The starting design was a nanobody of 118 residues, set against a flavodoxin-like domain-containing protein from a Spirochaetota bacterium. It sat across a strand, its neighboring loops and the end of a helix, touching the target with all three CDRs and a little of its framework. The structures and outcomes described here are all computational predictions, and none has been measured or tested by experiment.

Target sequence: MNIGIIYSTEKRVIEKLVNGLKRGLEEQGNTVMLFPDNSTTFSGLASCRHIFVGSFITAAFKPKTPPRLRDALSKVPGISGKRSIAFIASGGLGARKALLVLMNDMEKQGCFIIDQKAFSSENDAYQFGKTIKLKDV

Starting nanobody: EVQLVESGGGLVQPGGSLRLSCTASGMSAFRDFMGWYRQAPGNQRELAATINHRGYPNYADSVKGRFTISRDKNTVYLQMNSLKPEDTAVYYCHLGEYLGRADYDDYWGQGTQVTVSS

Folding the sequences together gives this model.
């Protein structure tokens, strides 16, 4: 199935997680498209019924979804109803709050959250992508 | 166990209005997503409007400004104004439930016909 990954470019660690996640998902036979938050277009996401959205912990207290990532979400064609997975780089202090904030911002755009994860390493992301069971919609 | 009961469809002239309702029973999720999808003959089922458990509504571009979705607990309403012939379709109530750890289910109503014809 077609899967989109939208992610913040502010932290390079996220690119490593995205690469691992993409490899794991592709080993299950999915087609994975990458959309960094500085992409010129998000039109390729129109065909994706499933999306992953990746951010980082912006602060230990009162974390926020990075503004560029939030703006990217507003540009995703047909985002309402997409089965969506939120993920954060790092399992450090504030990860749970950062995930909650990201999930809330995704839900404001109409995303249907089906999972959430804090990835500690590229291999952690790879294993998640290799094993996650997504229902065809 | 989960049941969706729809009502409110019918035949209406262009420019007219209809109000759809849908009540869900047997829900158990802490995050959910209710809405209306529609399917015209020969087409794929498409999203018309959604509203989540926090009350945030979202609309397809084709209905924005004309349709209003609202929610009272387990009941979702779709107010359809300024109806056009291209709104003719079977409208399906949808409930998406996130049950945790990638466990989620989709439920569909039986569909209600909306026909906009002069």
């Amino acid at each position: 199935m077609n899967i989109g990954i939208i992610y913040s470019t502010e932290k390079r660690v996220i690119e490593k997680l995205v690469n691992g996640l993409k490899r794991g998902l592709e080993e299950q036979g999915n087609t994975v498209m990458l959309f960094p938050d500085n992409s010129t277009t998000f039109s390729g996401l129109a065909s994706c019924r499933h999306i992953f959205v990746g951010s980082f912990i912006t602060a230990a207290f009162k974390p926020k979804t990075p503004p560029r990532l939030r703006d990217a979400l507003s540009k995703v064609p047909g985002i309402s109803g997409k089965r969506s997975i939120a993920f954060i780089a790092s399992g450090g202090l504030g990860a749970r709050k950062a995930l909650l904030v990201l999930m809330n911002d995704m839900e404001k755009q109409g995303c249907f959250i089906i999972d959430q994860k804090a990835f500690s390493s590229e291999n952690d992301a790879y294993q998640f992508g290799k094993t996650i069971k997504l229902k065809d919609v | 166990e989960v049941q969706l009961v729809e009502s409110g469809g019918g035949l209406v002239q262009p420019g007219g209005s209809l109000r759809l309702s849908c009540t869900a029973s047997g829900m158990s999720a802490f995050r959910d997503f209710m809405g209306w999808y529609r399917q015209a003959p020969g087409n794929q089922r498409e999203l018309a409007a959604t509203i989540n458990h926090r009350g945030y509504p979202n609309y397809a571009d084709s209905v924005k400004g004309r349709f209003t979705i609202s929610r009272d607990k387990n009941t979702v309403y779709l107010q359809m104004n300024s109806l056009k012939p291209e709104d003719t379709a079977v409208y399906y109530c949808h409930l998406g439930e996130y049950l945790g750890r990638a466990d989620y289910d989709d439920y569909w109503g039986q569909g209600t016909q909306v026909t906009v014809s002069s």

Residues are numbered sequentially along each chain, without an antibody numbering scheme. In the starting complex, the binder's F33, Y98 and Y104 lay against a hydrophobic stretch of the target around F112 and I114. Three salt bridges surrounded them, joining binder R31 to target E107, binder D105 to target K135, and binder D106 to target R83. CDR2 reached the target's S80 and K108 through G110.

The first step, D105L in CDR3, made no real difference to the calculation. The aspartate's salt bridge with target K135 gave way to a leucine that only grazed the lysine, while binder N58 gained a hydrogen bond to the backbone of target Q109. The bridge therefore seemed dispensable, or its loss was offset. D105 was retained.

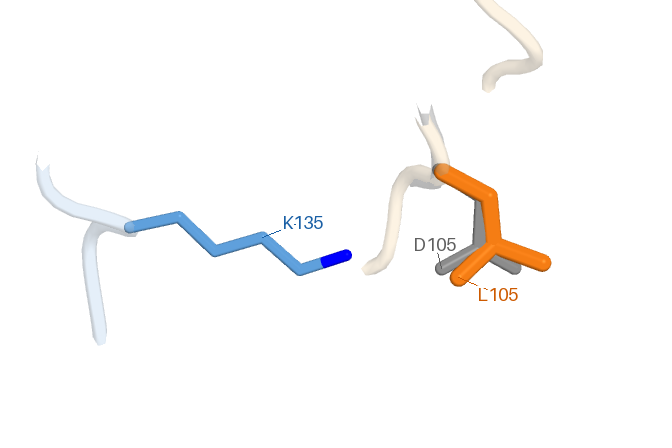
D105L beside target K135, with the old side chain in gray, the new one in orange and target residues in blue. In every panel, a dashed line is a polar contact in that particular model; the text goes by what most predictions agree on, which may be fewer bonds.

Y104M, next along CDR3, was disfavored. The tyrosine had lain against the target's R83, F112, I114 and K135, and had hydrogen-bonded to target H50 and K135. With methionine, the complex could not be modeled with confidence. A flexible hydrophobic chain was presumably a poor replacement for a flat ring with a polar tip.

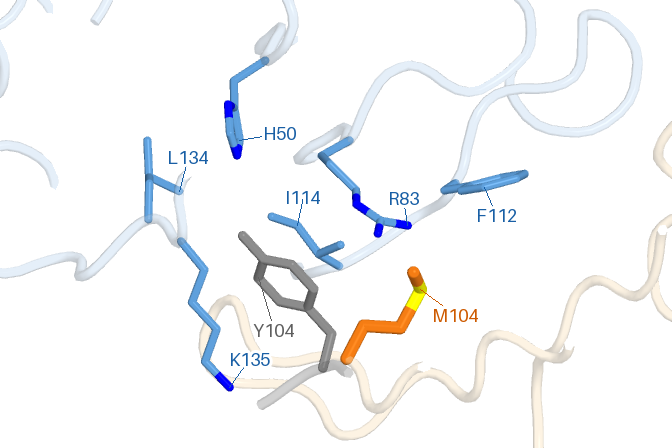
Y104M among target H50, R83, F112, I114 and K135.

A102G, also in CDR3, left the prediction essentially unchanged. Glycine kept the backbone hydrogen bond to target D115 but gave up the one to I114, along with alanine's contacts with D115 and I132. Binder N58 also lost touch with target G110. These losses apparently cost little, but the substitution was not adopted.

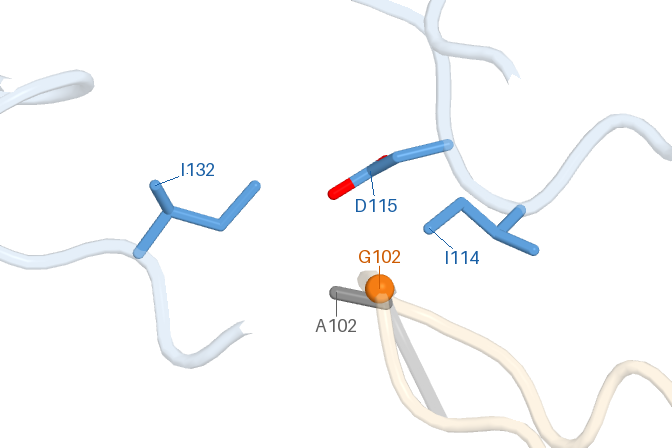
A102G near target I114, D115 and I132.

The calculation strongly favored D106E, which became the best design so far. This CDR3 residue kept its salt bridge with target R83 and now also rested against F112. Elsewhere, binder Y37 and R31 gained hydrogen bonds to target R83 and N104, respectively, and binder F33 shifted from target G81 to E107. Binder A102 lost its backbone bond to target I114, and binder Y104 left R83. The extra methylene probably let the acid reach the arginine while giving the phenylalanine some nonpolar surface to lie against.

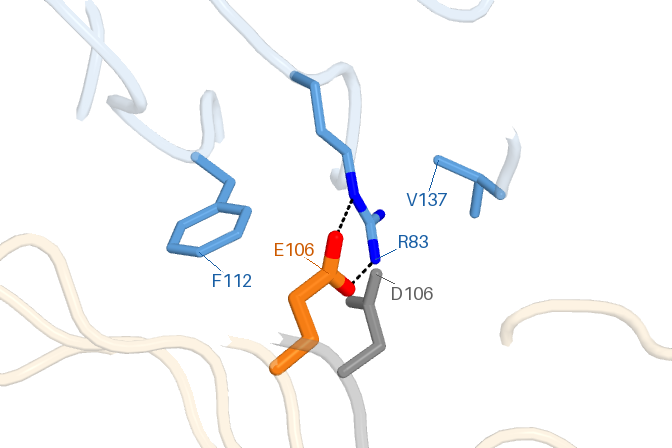
D106E with target R83, F112 and V137.

On this new background, R54E in CDR2 was neither favored nor disfavored. The arginine had only brushed the target's N104 and E107, and glutamate made no lasting contact at all. That a charge reversal mattered so little suggested a peripheral position, and the arginine stayed.

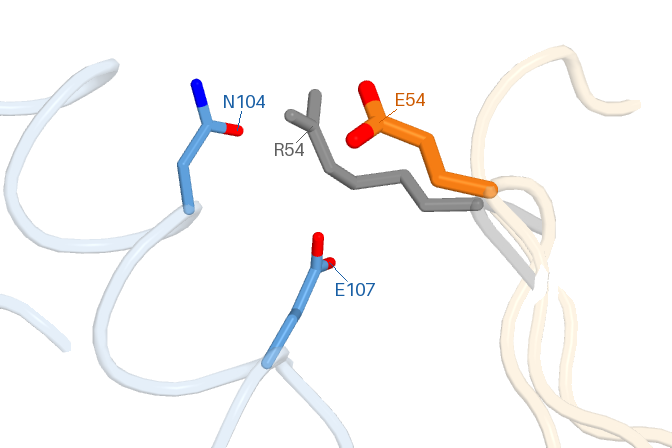
R54E near target N104 and E107.

N58L was strongly disfavored. The CDR2 asparagine had been touching target S80, and leucine left the binder without a reliable placement. A branched hydrophobic group may suit this polar loop surface poorly, although that modest contact hardly explained so large an effect.

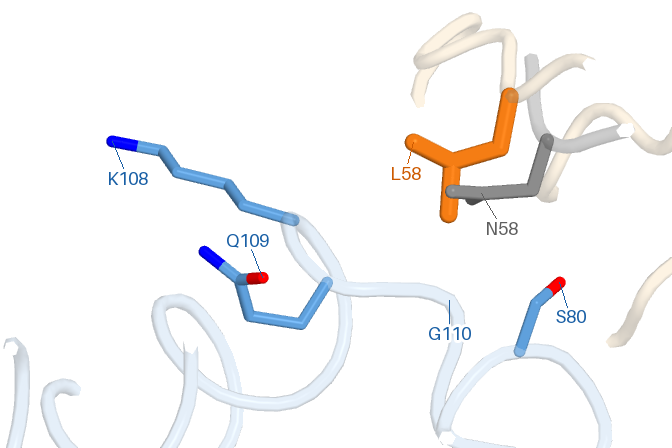
N58L with target S80, K108, Q109 and G110.

With E106F, the calculation turned sharply against the design. Phenylalanine lay against the target's R83, F112 and V137, but it could not form the salt bridge. Binder R31 also lost its hydrogen bond to target N104, and binder F33 came away from target E107 and G110. Added hydrophobic contact apparently could not make up for the missing charge, so the glutamate remained.

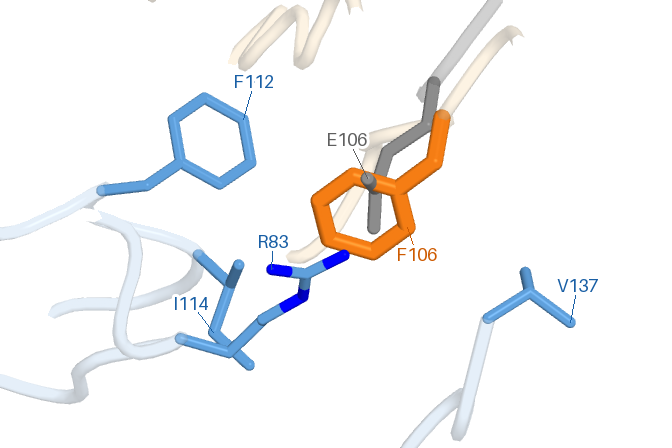
E106F against target R83, F112, I114 and V137.

Y104F was disfavored as well. The binder's tyrosine had contacted target I114 and K135 and hydrogen-bonded to the K135 backbone. Phenylalanine settled against F112 and I114 and lost the lysine altogether. Since only the hydroxyl had been removed, a ring alone seemed insufficient here.

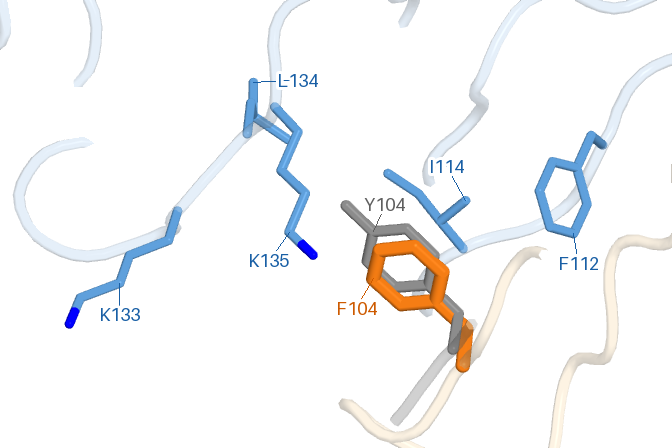
Y104F with target F112, I114 and K135.

The calculation also disfavored Y98K in CDR3. Tyrosine had covered the target's I113, I114 and D115 and hydrogen-bonded to Q116, whereas lysine touched only F112 and I114 and formed no salt bridge with D115. Binder R31 lost its contacts with target M103 and N104 too. A narrow chain probably could not cover this stretch as the broad ring had.

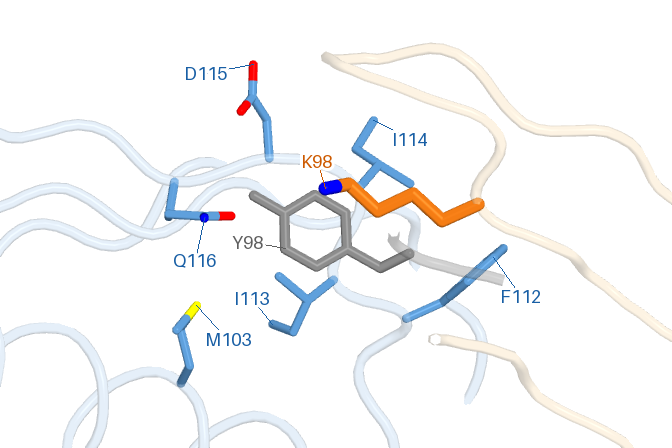
Y98K along target F112 through Q116.

G96D, in the same loop, was heavily disfavored. The glycine had made only glancing contact with target F112, and with aspartate no dependable complex emerged. There may have been no room for a side chain, a charge may have been unwelcome beside the phenylalanine, or the loop may have needed glycine's flexibility. This one substitution could not distinguish among them.

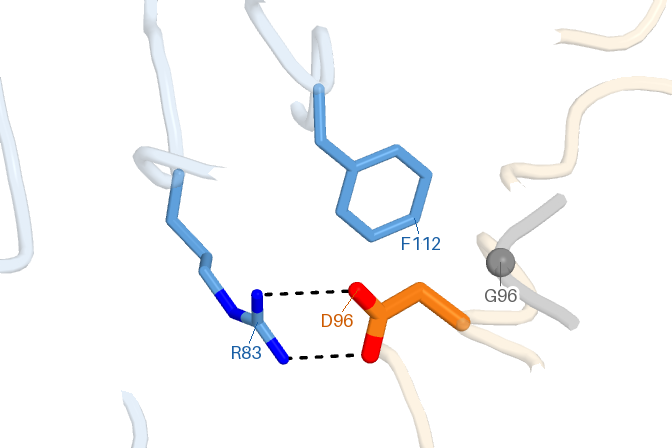
G96D near target R83 and F112.

A102G was then tried with E106 in place, and this time it was favored and carried forward. Alanine and glycine made the same backbone hydrogen bond to target D115, so the differences lay elsewhere. Binder H53 gained contact with target E107 and binder Y104 with target F112, while binder F33 traded target E107 and G110 for G81. Alanine had already lost its other contacts in this background, so glycine may have let the loop settle with little left to sacrifice.

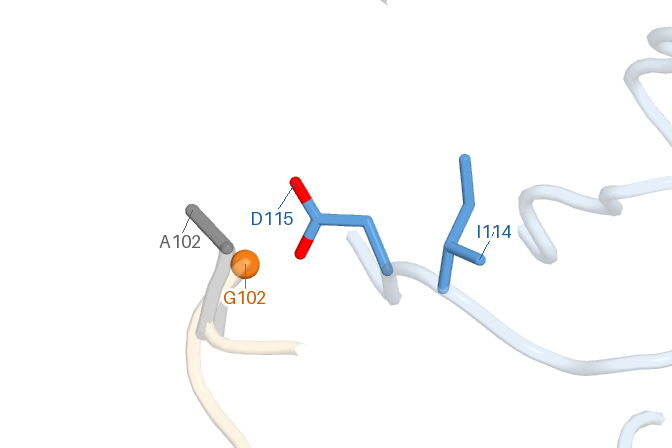
A102G beside target I114 and D115.

R54K brought no appreciable change and was set aside. By now the binder's arginine both touched and hydrogen-bonded to target N104, and lysine preserved the hydrogen bond. Binder N52 and H53 lost contacts with target E107, while binder N58 and Y104 gained hydrogen bonds to the target backbone. As with glutamate, the position appeared tolerant.

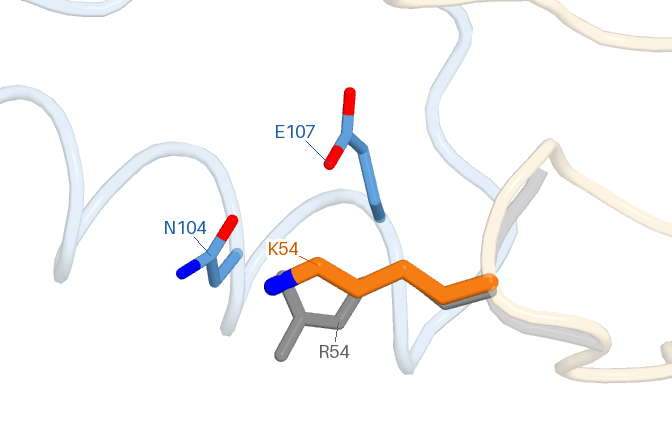
R54K near target N104 and E107.

The calculation was similarly indifferent to R101S in CDR3. Arginine and serine each only skimmed target D115, and no other contact changed. Despite its opposite charge, the arginine had formed no salt bridge there to lose. It stayed in the best design so far.

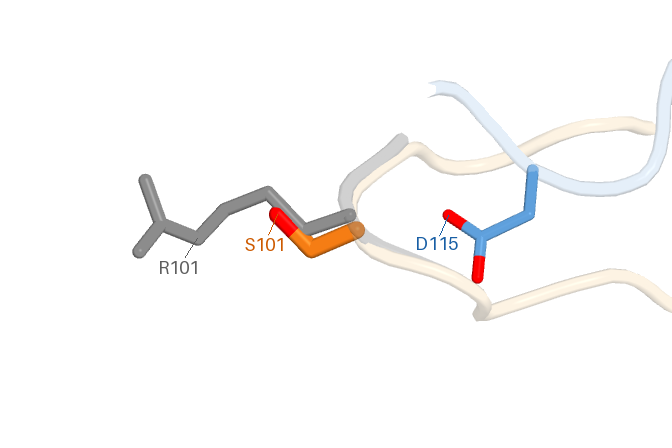
R101S beside target D115.

F33Y in CDR1 was favored and was kept. Phenylalanine had rested on the target's G81, C111 and F112. Tyrosine lay against E107, F112 and I113, and hydrogen-bonded to both E107 and the I113 backbone. Binder H53 also gained a hydrogen bond to target E107, and binder N58 engaged target Q109 and the K108 backbone. The hydroxyl seemed to satisfy polar groups at the edge of the hydrophobic patch while the ring kept its hold on F112.

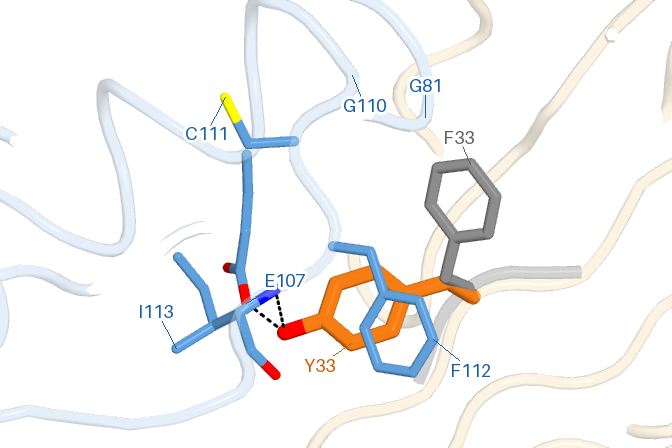
F33Y among target G81, E107, C111, F112 and I113.

Repeated with Y33 present, R101S was now favored and joined the best design so far. Again, neither side chain made more than slight contact with target D115. Binder T50 gained contact with target F112, while binder H53 loosened against target E107 and binder N58 lost its contacts with target K108 and Q109. These shifts did not clearly account for the predicted gain.

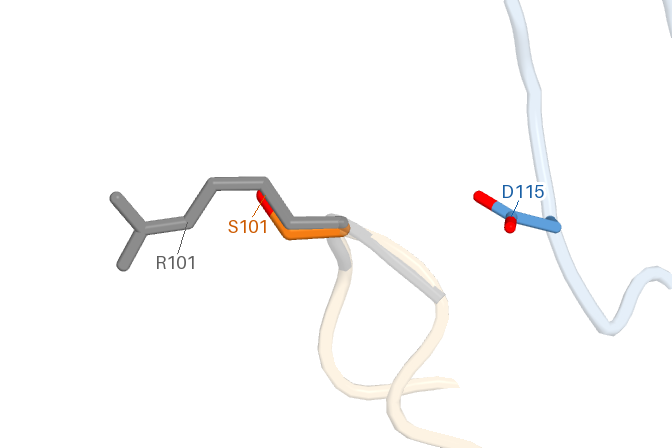
R101S and the nearby target D115.

Y104D was strongly disfavored by the calculation. The binder's tyrosine by then contacted only target I114, yet with aspartate the model could not settle on a trustworthy complex. A short, charged group probably suited this hydrophobic neighbor badly. Together with methionine and phenylalanine, it suggested that both the ring and the hydroxyl mattered.

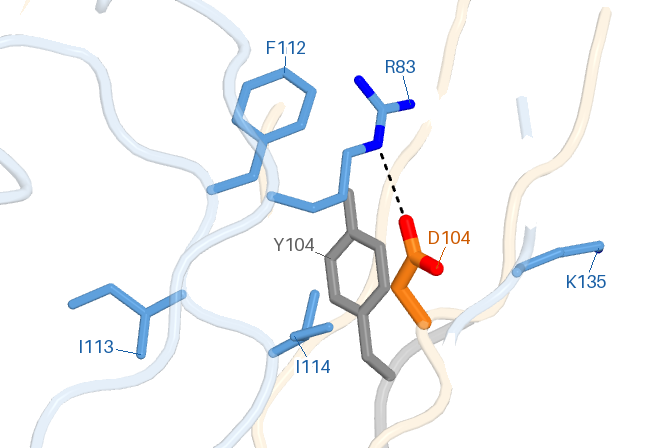
Y104D with target R83, F112, I113, I114 and K135.

Y98Q was disfavored too. Glutamine kept the contact with target I114 but lost those with I113 and D115, and despite its amide it did not reproduce the hydrogen bond to Q116. Binder H94 gained a hydrogen bond to target R83, and binder R31 lost some contact with target E107. Like lysine, glutamine appeared too slender to replace the ring.

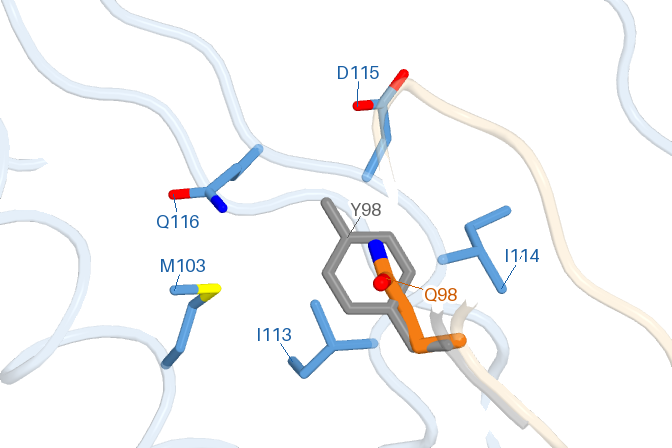
Y98Q along target I113 through Q116.

The best design overall carried F33Y, R101S, A102G and D106E. The calculation favored it strongly over the start, and its interface was modeled with confidence.

Final nanobody: EVQLVESGGGLVQPGGSLRLSCTASGMSAFRDYMGWYRQAPGNQRELAATINHRGYPNYADSVKGRFTISRDKNTVYLQMNSLKPEDTAVYYCHLGEYLGSGDYDEYWGQGTQVTVSS

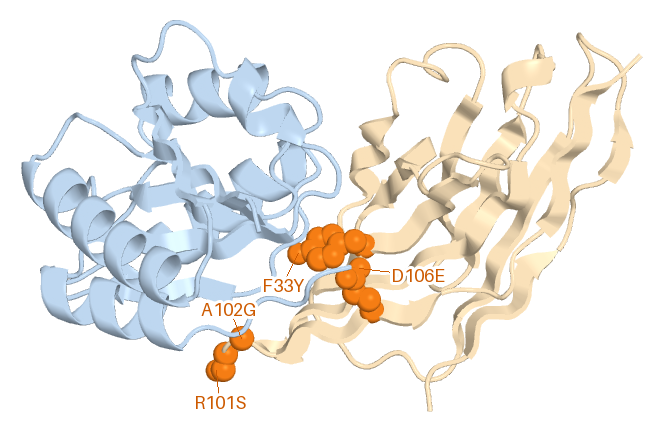
The final complex, with the target in pale blue, the binder in pale orange and the side chains that differ from the start as orange spheres.

For this target, the predictions favor covering the hydrophobic run from F112 to I114 with rings that can also make hydrogen bonds. Tyrosine was preferred at binder positions 33, 98 and 104, with Y33 reaching target E107 and the I113 backbone, and Y98 reaching target Q116. Opposite target R83, they favor an acid at binder position 106, with glutamate well ahead of aspartate. On the helix side, binder R31 paired with target E107 and hydrogen-bonded to target N104, though it was never itself substituted.

The predictions also favor small residues at binder positions 101 and 102, but serine and glycine helped only after other substitutions were in place, so a neutral change can be worth revisiting. Binder positions 54 and 105 tolerated the changes tried. The modeled results argue against replacing the tyrosines at binder positions 98 and 104, trading the acid at 106 for a hydrophobic ring, putting aspartate in place of G96, or putting leucine in place of N58.